The target is ribosome-binding factor A from a Deltaproteobacteria bacterium: MPDERQEARRIIAEVARAVDRRLAVEVRELPGGERLQLVLTHGIHHTQTEVPVASVLSAAESPMARNELRLRVKRATDTMLFKPMPDHRLADVKPVPPPGGQSSFRSPRGRGGR

The starting antibody Fv, numbered sequentially along each chain: VH: QVQLQESGPGLVKPSETLSLTCTVSGFPVSDDFWHWVRQAPGKGLEWLGVIDIEGDPTYNTPFTSRLTISVDTSKNQFSLKLSSVTAADTAVYYCARYYSVWALHWGQGTLVTVSS VL: EIVLTQSPDFQSVTPKEKVTITCRASQSIKKFLHWYQQKPDQSPKLLIKHATTLESGIPSRFSGSGSGTDFTLTINSLEAEDAATYYCQQGYDNPLTFGQGTKLEIK

Computed backbone of the complex, before any changes:
């Protein structure tokens, strides 16, 4: 129904703004009615991704479903902006210590949190 | 069509590491959630864990010390390693793909027997 | 961890009868419950997602109902091919958990 599509658009817009405040999203329905195409724009960059309608609507009812939607939007946005996937193996590379004796590998939270 | 195929040794000796690979066809492994589930002979289904689209795994509590799930984007695969196996780890192992609202679409499964 | 308890553990049924299988969750999982059919030597096959949504290609004699903690899978007019083990699964919270299964046999 129109209310469900309007609610899905509102949820997506809210999640997209939480990922990046300059992210614009356009939502398109795909054939079969079970999936949505998200067209993401950030400045001159743009990309597309797909999400199930049920997953979008469920984001209002489940933190696990909301985090799923967030991760999908963030993944597409990071790819569009050429941000690399967190590399779990950077901790296994033997870094050359900076002068002054500290290990410089400092990005484990991005790897471990999501 | 997205397809999942499990591969690996069918026989593993006790105390060794069980290692399985799931080859994904028709979809990038980096763009979804991927699960491992197992089923001991004549028993029910047991969820082992999932790896998310950022490559971060979540493991079922009994397996946190023995289980590693990882992704190889260059081969479009994800993998399971289960260390220090015993006969209790004998099971059919399934890889599975996230499906809408955390349902699962299953691979065909592969039997792994832990025996001397 | 959310425990799912199915009932009955097994049932021997006559073709064309109505079959009801229940799944009870240890806490509210809203509608985040799924049903699978597993035949011998096969992987599980998704029948019903999100408590009530019938998957494409699944016969209309299968239906799902419930929300919160109490869920039901119904098979109207059982067919011989429906002899299988049925599992519920919750997708509300990690870890994902399954019911213990319900085995249906044909009399």
């Amino acid at each position: 129904m129109p209310d469900e599509r309007q609610e899905a658009r509102r949820i997506i817009a809210e999640v997209a703004r939480a990922v990046d405040r300059r992210l614009a999203v356009e939502v398109r329905e795909l054939p079969g009615g079970e999936r949505l195409q998200l067209v993401l724009t950030h400045g001159i960059h743009h990309t597309q991704t797909e999400v199930p309608v049920a997953s979008v609507l469920s984001a209002a009812e489940s933190p696990m479903a909301r985090n799923e939607l967030r991760l999908r939007v963030k993944r597409a946005t990071d790819t569009m902006l050429f941000k690399p996937m967190p590399d779990h193996r950077l901790a296994d590379v033997k870094p050359v210590p900076p002068p002054g004796g500290q290990s410089s590998f400092r990005s484990p939270r991005g790897r471990g949190g999501r | 069509q997205v397809q999942l195929q499990e591969s690996g040794p069918g026989l593993v000796k006790p105390s060794e590491t069980l290692s399985l690979t799931c080859t994904v066809s028709g979809f990038p492994v980096s763009d979804d959630f991927w699960h491992w589930v197992r089923q001991a002979p004549g028993k029910g289904l047991e969820w082992l864990g999932v790896i998310d689209i950022e490559g971060d795994p979540t493991y079922n509590t009994p397996f946190t010390s023995r289980l590693t799930i990882s992704v190889d984007t260059s081969k479009n695969q994800f993998s399971l390693k289960l260390s220090s196996v015993t006969a209790a780890d004998t099971a059919v192992y399934y890889c599975a793909r996230y499906y809408s609202v955390w349902a699962l679409h299953w691979g065909q499964g592969t039997l792994v027997t832990v025996s001397s | 961890e959310i425990v799912l308890t199915q009932s009955p553990d097994f049932q021997s049924v006559t073709p064309k009868e109505k079959v009801t299988i229940t799944c009870r969750a240890s806490q509210s999982i809203k509608k985040f419950l799924h049903w699978y059919q597993q035949k011998p030597d096969q992987s599980p096959k998704l029948l019903i997602k999100h408590a009530t949504t019938l998957e494409s290609g699944i016969p209309s004699r299968f239906s799902g109902s419930g929300s919160g903690t109490d869920f039901t899978l119904t098979i109207n007019s059982l067919e011989a091919e429906d002899a299988a083990t049925y599992y519920c699964q919750q997708g509300y919270d990690n870890p994902l958990t399954f019911g213990q299964g319900t085995k249906l046999e044909i009399k």

All structures and binding effects described here come from computational prediction rather than measurement.

What happens with tyrosine in place of H:Ile53 and glycine in place of H:Glu54, both in CDR-H2 of the heavy chain (H:)? The variant is predicted to bind more weakly than the starting design, which remains the reference. Isoleucine lies against the target's Leu71, Arg72 and Arg75; tyrosine keeps the arginines and adds a backbone hydrogen bond to Arg75, but leaves Leu71. Glycine gives up glutamate's Leu71 contact and its salt bridge to Lys74, and the shifted binder loses the bridge from H:Asp31 to Arg75. Either substitution could be responsible.

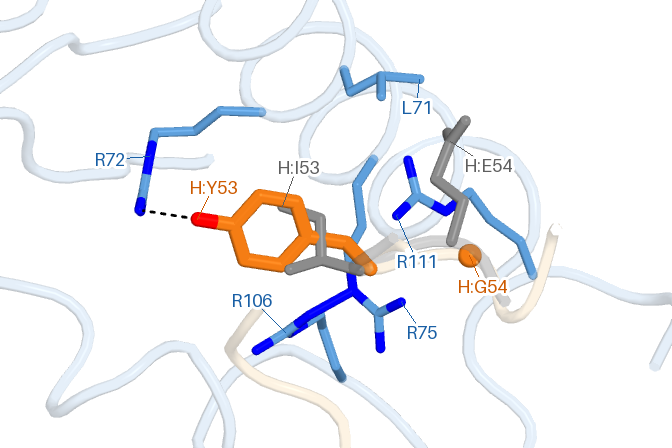
Tyrosine in place of H:Ile53 and glycine in place of H:Glu54 near target Leu71, Arg72 and Arg75, with old side chains in gray overlaid on the new pose, new ones in orange and target residues in blue. Only one of the repeated predictions is pictured each time, with dashes for its possible hydrogen bonds; the discussion ignores those that don't recur across predictions.

How does the design fare with glycine in place of H:Ser30 in CDR-H1 and asparagine in place of H:Asp56 in CDR-H2? Predicted binding is about the same, and the reference stays. Glycine loses serine's side-chain hydrogen bond to target Arg75 but retains the backbone one. H:Asp56 only grazes target His88, so little seems to be at stake when asparagine makes no lasting contact.

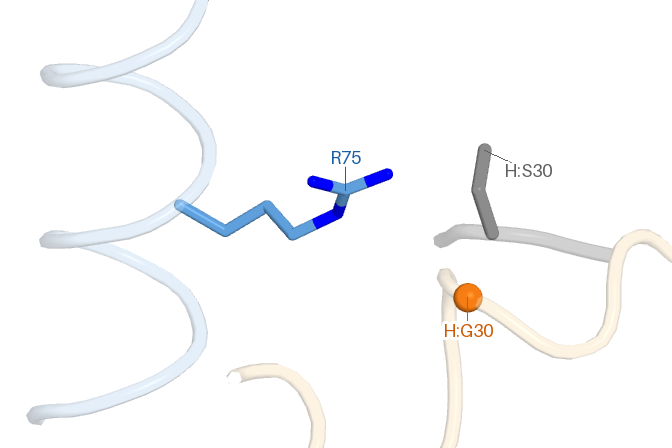
Glycine in place of H:Ser30, beside target Arg75.

What follows from isoleucine in place of H:Asp32 and leucine in place of H:Phe33, neighbours in CDR-H1? The modelled interface deteriorates sharply, and both are dropped. In the reference, aspartate forms a salt bridge with target Arg72, while the phenyl ring rests on Glu68, Leu71 and Arg72. The variant cannot be placed reliably, so its contacts are unknown. Removing a complementary charge and a broad packing surface together is a plausible cause.

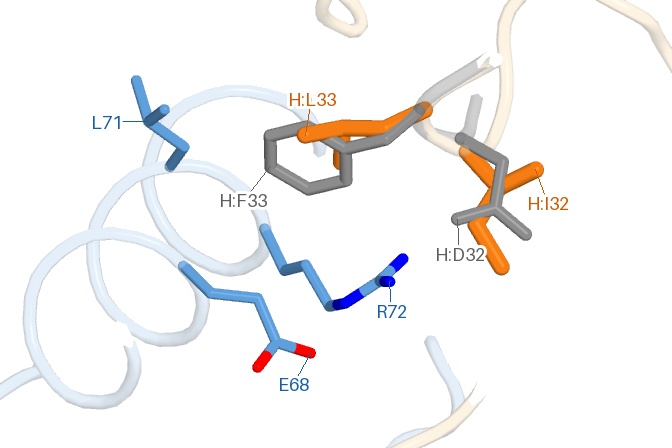
Isoleucine in place of H:Asp32 and leucine in place of H:Phe33, overlaid on the earlier pose with target Glu68, Leu71 and Arg72.

Back in CDR-H2, what about aspartate in place of H:Ile53 with tyrosine in place of H:Glu54? This pair is predicted to diminish binding greatly and is not kept. No dependable arrangement of the complex emerges. The substitutions remove both the hydrophobic side chain lying on target Leu71, Arg72 and Arg75 and the acid paired with Lys74, and this round cannot separate those costs.

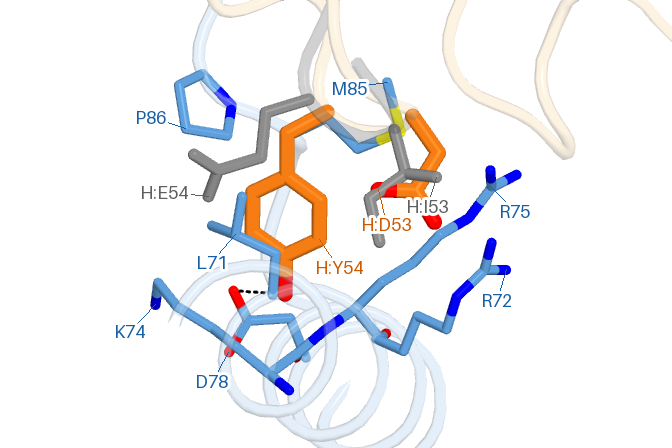
Aspartate in place of H:Ile53 and tyrosine in place of H:Glu54, with target Leu71, Arg72, Lys74, Arg75 and Asp78.

What does glutamate in place of H:Ile53 do alone? The modelled interaction gets far weaker, so isoleucine stays. Again the binder has no trustworthy placement. An acid might look attractive beside target Arg72 and Arg75, but arginine also has a hydrocarbon stem, and those stems together with Leu71 probably offer a nonpolar patch. Burying a carboxylate there would strip it of water with little in return.

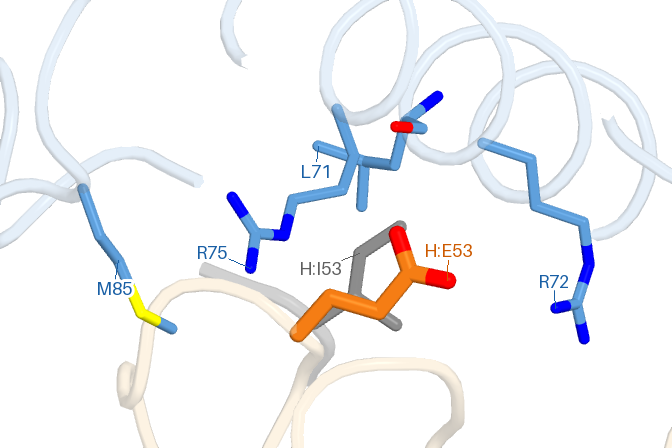
Glutamate in place of H:Ile53, overlaid on the earlier pose with target Leu71, Arg72, Arg75 and Met85.

In the light chain (L:), what is the effect of glutamine in place of L:Asn94 in CDR-L3? The variant is about level by the score and is not adopted. Asparagine only brushes target Met64, whereas the longer glutamine settles against it. The closer contact brings no evident benefit.

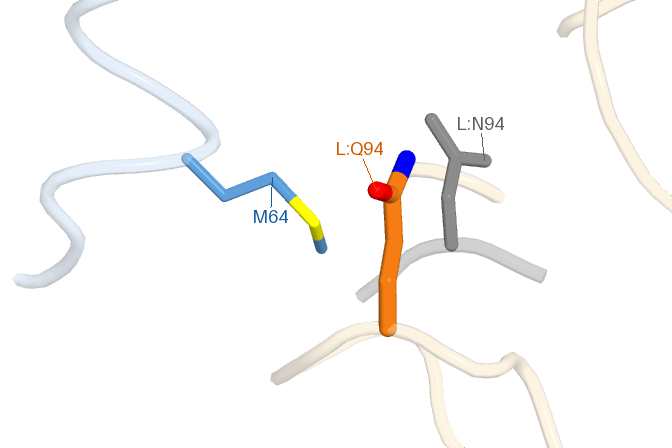
Glutamine in place of L:Asn94, beside target Met64.

And glycine in place of H:Ser30, this time by itself? The modelled interaction is essentially unchanged, and the reference keeps serine. As before, the side-chain hydrogen bond to target Arg75 disappears while the backbone bond persists. This suggests that the hydroxyl adds little, as is common where water can serve as an alternative partner.

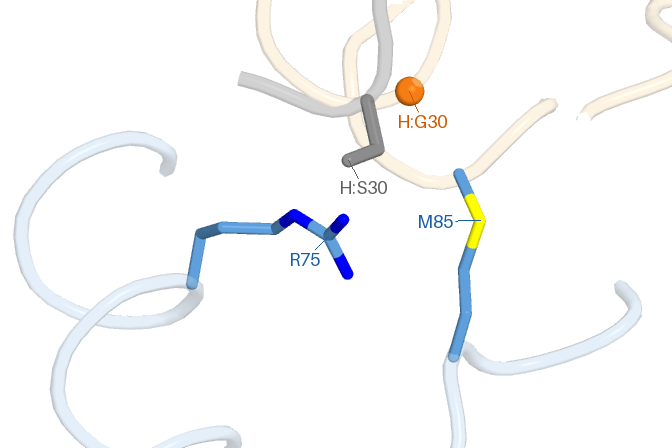
Glycine in place of H:Ser30, with target Arg75 and Met85.

What comes of aspartate in place of H:Tyr99, in CDR-H3? It is predicted to boost binding, and this variant becomes the reference. Neither residue holds a stable contact with the target, so direct contacts do not explain the gain. As the binder shifts, H:Ile53 gains a backbone hydrogen bond to target Arg75, H:Glu54 packs against Lys74, and H:Trp102 bonds to the Met64 backbone. Meanwhile H:Tyr98 lets go of Ser55 and Arg72, and the H:Ser30 side chain of Arg75. An indirect effect on the loop is possible.

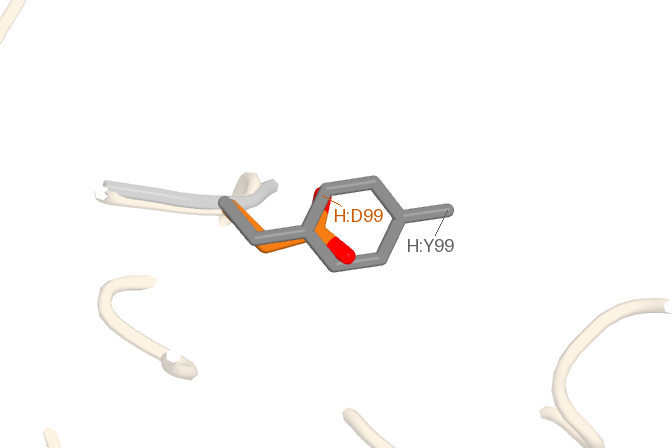
Aspartate in place of H:Tyr99, with the old binder overlaid on the new pose and no target residue near enough to draw.

How do aspartate in place of H:Tyr98 in CDR-H3 and arginine in place of L:Tyr92 in CDR-L3 perform together? The variant is predicted to bind much more weakly and is set aside. H:Tyr98 packs against target Glu68 and hydrogen-bonds to it, whereas aspartate confronts it with another negative charge. Arginine preserves the hydrogen bond from L:Tyr92 to the Glu61 backbone but loses the ring's packing on Ser62 and Pro63 and the backbone bond to Ser62. Repulsion and lost packing may both contribute.

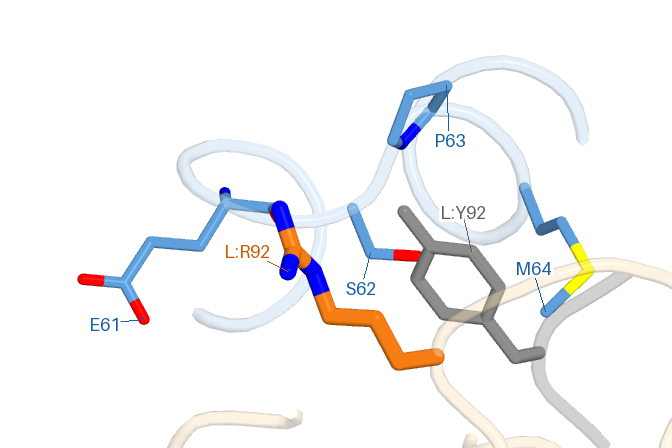
Arginine in place of L:Tyr92, with target Glu61, Ser62, Pro63 and Met64.

What about phenylalanine in place of both H:Val101 in CDR-H3 and L:Tyr92? The modelled interface improves, and both substitutions enter the reference. L:Phe92 has no hydroxyl to bond with target Glu61, but keeps a ring on Ser62 and Pro63 and forms a hydrogen bond from its backbone to that of Met64. H:Phe101 skims Ala54 and Ser58, where valine skims only Ser58. Elsewhere, H:Trp102 gains packing on Ser58 and H:Tyr98 moves from Glu68 to Met64. Neither substitution can be credited alone.

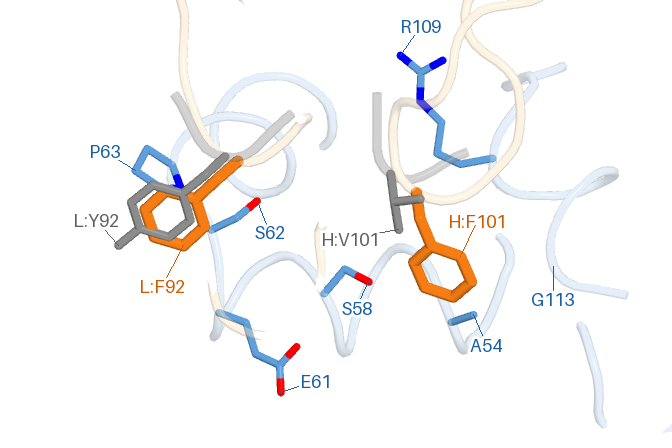
Phenylalanine in place of H:Val101 and L:Tyr92, with the old binder overlaid on the new pose near target Ala54, Ser58, Glu61, Ser62 and Pro63.

What does phenylalanine do in place of the adjacent H:Ser100? The result is inferior by the score, so serine is retained. Serine makes only glancing contact with target Arg109, and the ring finds no consistent partner. The contacts say little about the decline, though the extra bulk may disturb how CDR-H3 sits.

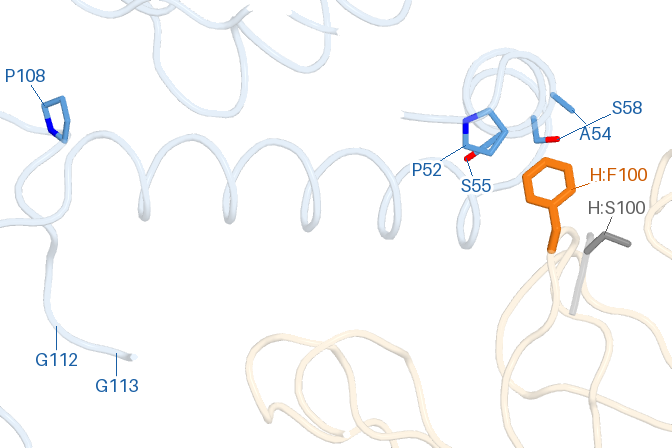
Phenylalanine in place of H:Ser100, with target Pro52, Ala54, Ser55 and Ser58.

How does serine in place of L:Gly91, in CDR-L3, compare? The modelled interaction gets weaker, and glycine stays. Glycine lightly touches target Met64; serine lightly touches Ser62 as well, and L:Phe92 gains a backbone hydrogen bond to Ser62. These additions do not account for a loss. Perhaps the loop benefits from glycine's small size or backbone freedom.

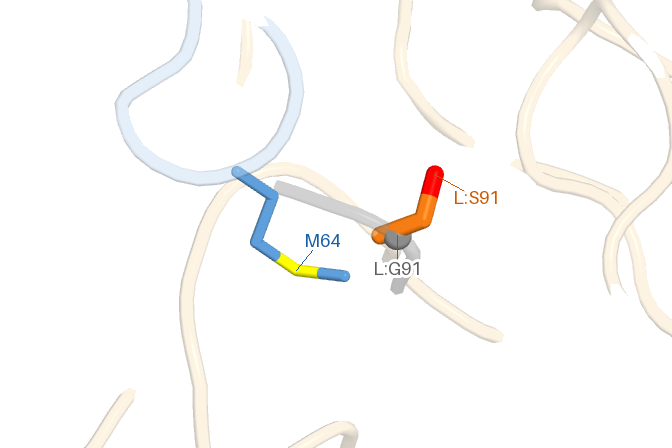
Serine in place of L:Gly91, beside target Met64.

What results from tryptophan in place of H:Phe33 in CDR-H1 and leucine in place of H:Trp102 in CDR-H3? The pair is predicted to diminish binding and is not carried forward. The larger ring at H:33 adds target Arg72 to its contacts with Glu68 and Leu71. Leucine still meets Met64 and Ala65, but lacks tryptophan's packing on Ser58 and Glu68 and its hydrogen bond to Glu68. The binder also adopts a different pose, which either substitution might cause.

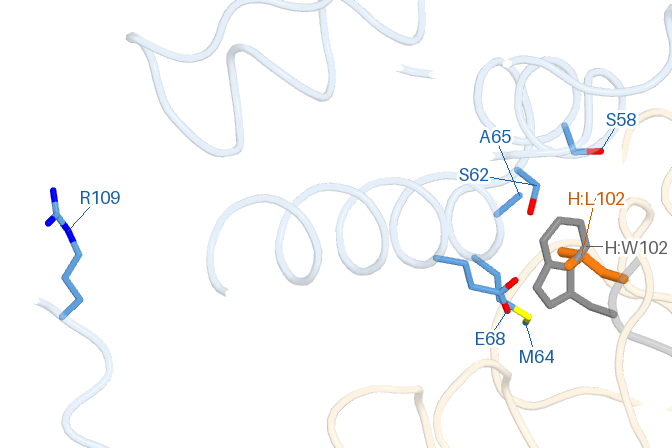
Leucine in place of H:Trp102, with target Ser58, Met64, Ala65 and Glu68.

What is the effect of tyrosine in place of H:Phe27, in CDR-H1? Predicted binding holds roughly steady, and the reference is unchanged. Neither ring engages the target in a sustained way, so the added hydroxyl apparently has nothing to offer the interface.

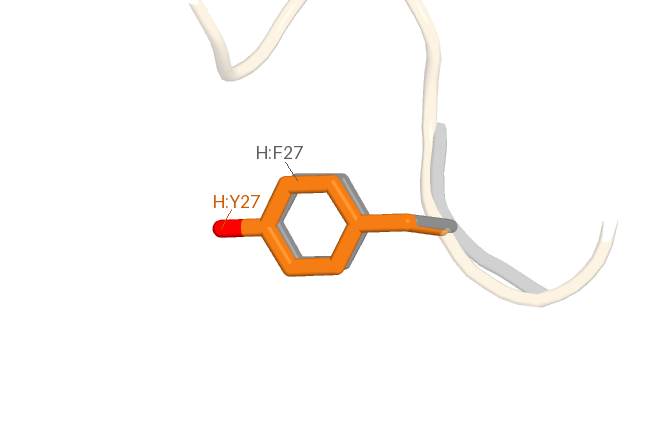
Tyrosine in place of H:Phe27, with the old binder overlaid on the new pose and no target residue within drawing range.

Within CDR-H3, what happens with lysine in place of H:Asp99 and aspartate in place of H:Trp102? The variant is predicted to bind about as tightly as the reference, which stands. Position H:99 stays clear of the target with either charge, and H:Asp102 gives up tryptophan's contacts with target Ser58, Met64, Ala65 and Glu68. However, H:Ser100 now packs against Glu68 and hydrogen-bonds to it, while H:Phe101 reaches Pro52. These neighbours may compensate, suggesting that even a well-connected tryptophan can be replaceable.

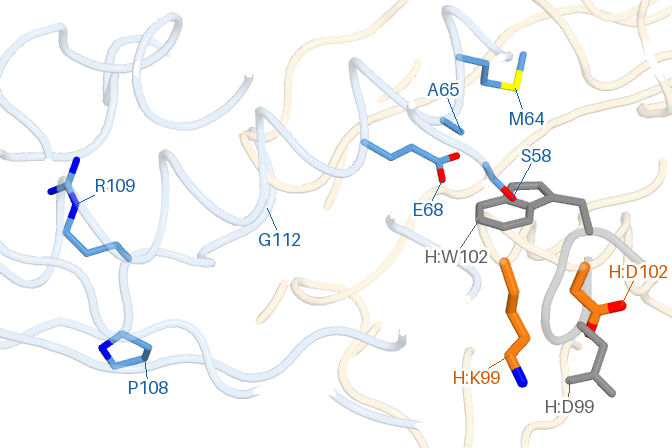
Lysine in place of H:Asp99 and aspartate in place of H:Trp102, with target Ser58, Met64, Ala65 and Glu68.

How does histidine fare in place of H:Tyr98? This variant is predicted to bind more tightly and becomes the reference. Tyrosine by now rests on target Met64, whereas histidine packs against Glu68 and hydrogen-bonds to it. A compact ring that donates a hydrogen bond plausibly suits this carboxylate, unlike the aspartate tried earlier. H:Ser100 also settles onto Ala54 and Ser55, bonding to the latter, although H:Trp102 leaves Ser58 and L:Phe92 loses its backbone bond to Met64.

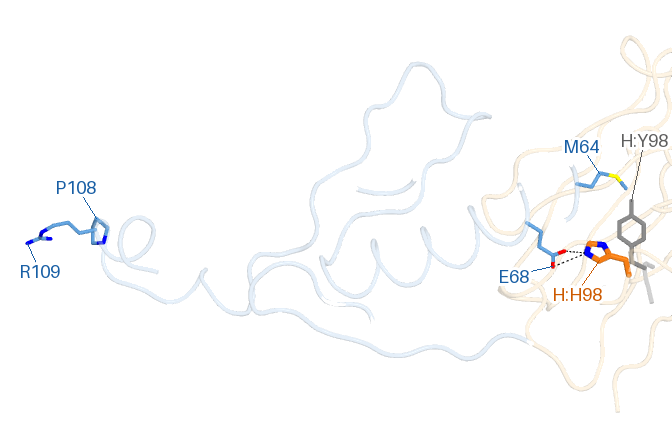
Histidine in place of H:Tyr98, with target Met64 and Glu68.

What comes of arginine in place of H:Phe101 together with aspartate in place of L:Gly91? The modelled interface deteriorates, and neither is kept. Arginine adds target Pro52 to phenylalanine's contact with Ala54, but brings a positive charge near Arg35. Aspartate packs against Met64 and makes a backbone hydrogen bond to Ser62, residues that glycine only grazes, while H:His98 loses its packing on Glu68. Repulsion from Arg35, the loss of glycine, or both may outweigh the new contacts.

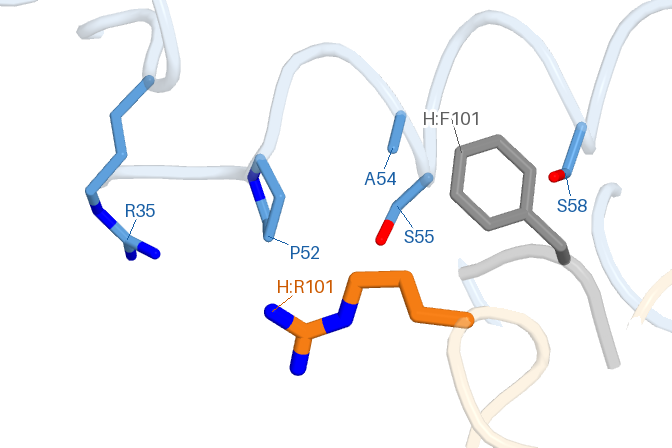
Arginine in place of H:Phe101, with target Arg35, Pro52 and Ala54.

The best design overall is predicted to bind far more tightly than the start. It carries histidine in place of H:Tyr98, aspartate in place of H:Tyr99, and phenylalanine in place of both H:Val101 and L:Tyr92.

Its sequence is: VH: QVQLQESGPGLVKPSETLSLTCTVSGFPVSDDFWHWVRQAPGKGLEWLGVIDIEGDPTYNTPFTSRLTISVDTSKNQFSLKLSSVTAADTAVYYCARHDSFWALHWGQGTLVTVSS VL: EIVLTQSPDFQSVTPKEKVTITCRASQSIKKFLHWYQQKPDQSPKLLIKHATTLESGIPSRFSGSGSGTDFTLTINSLEAEDAATYYCQQGFDNPLTFGQGTKLEIK

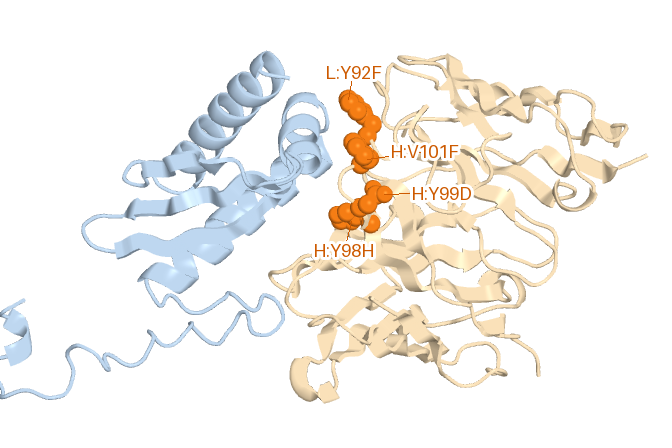
The whole final complex, with the target in pale blue, the binder in pale orange and the side chains that differ from the start as orange spheres.

The predictions favor a binder that covers the target's largely helical surface from Ala54 to Arg75. At one end, they favor a hydrophobic side chain, H:Ile53, against Leu71, Arg72 and Arg75. Around it, H:Asp31, H:Asp32 and H:Glu54 pair with Arg75, Arg72 and Lys74 respectively, though none of these acids is tested alone. In the middle, target Glu68 is well served by the ring of H:Phe33 and a hydrogen-bond donor such as H:His98. H:Trp102 also bonds to Glu68 and covers Met64 and Ala65, but appears less essential than its contacts imply.

Toward the other end, the favored design has an aromatic ring at L:92 over target Ser62 and Pro63, L:Phe32 on Ser58, Glu61 and Ser62, a small polar residue at H:100 beside Ser55, and an uncharged ring at H:101 on Ala54. Glycine is preferred at L:91, and aspartate over tyrosine at H:99, despite little or no direct contact.

The predictions argue against an acid at H:53, a bulky ring at H:100 and even a side chain as small as serine at L:91. Less certainly, because the evidence comes from paired substitutions, they also discourage removing the acid and ring at H:32 and H:33, placing a negative charge at H:98 beside Glu68, or bringing a positive charge near Arg35.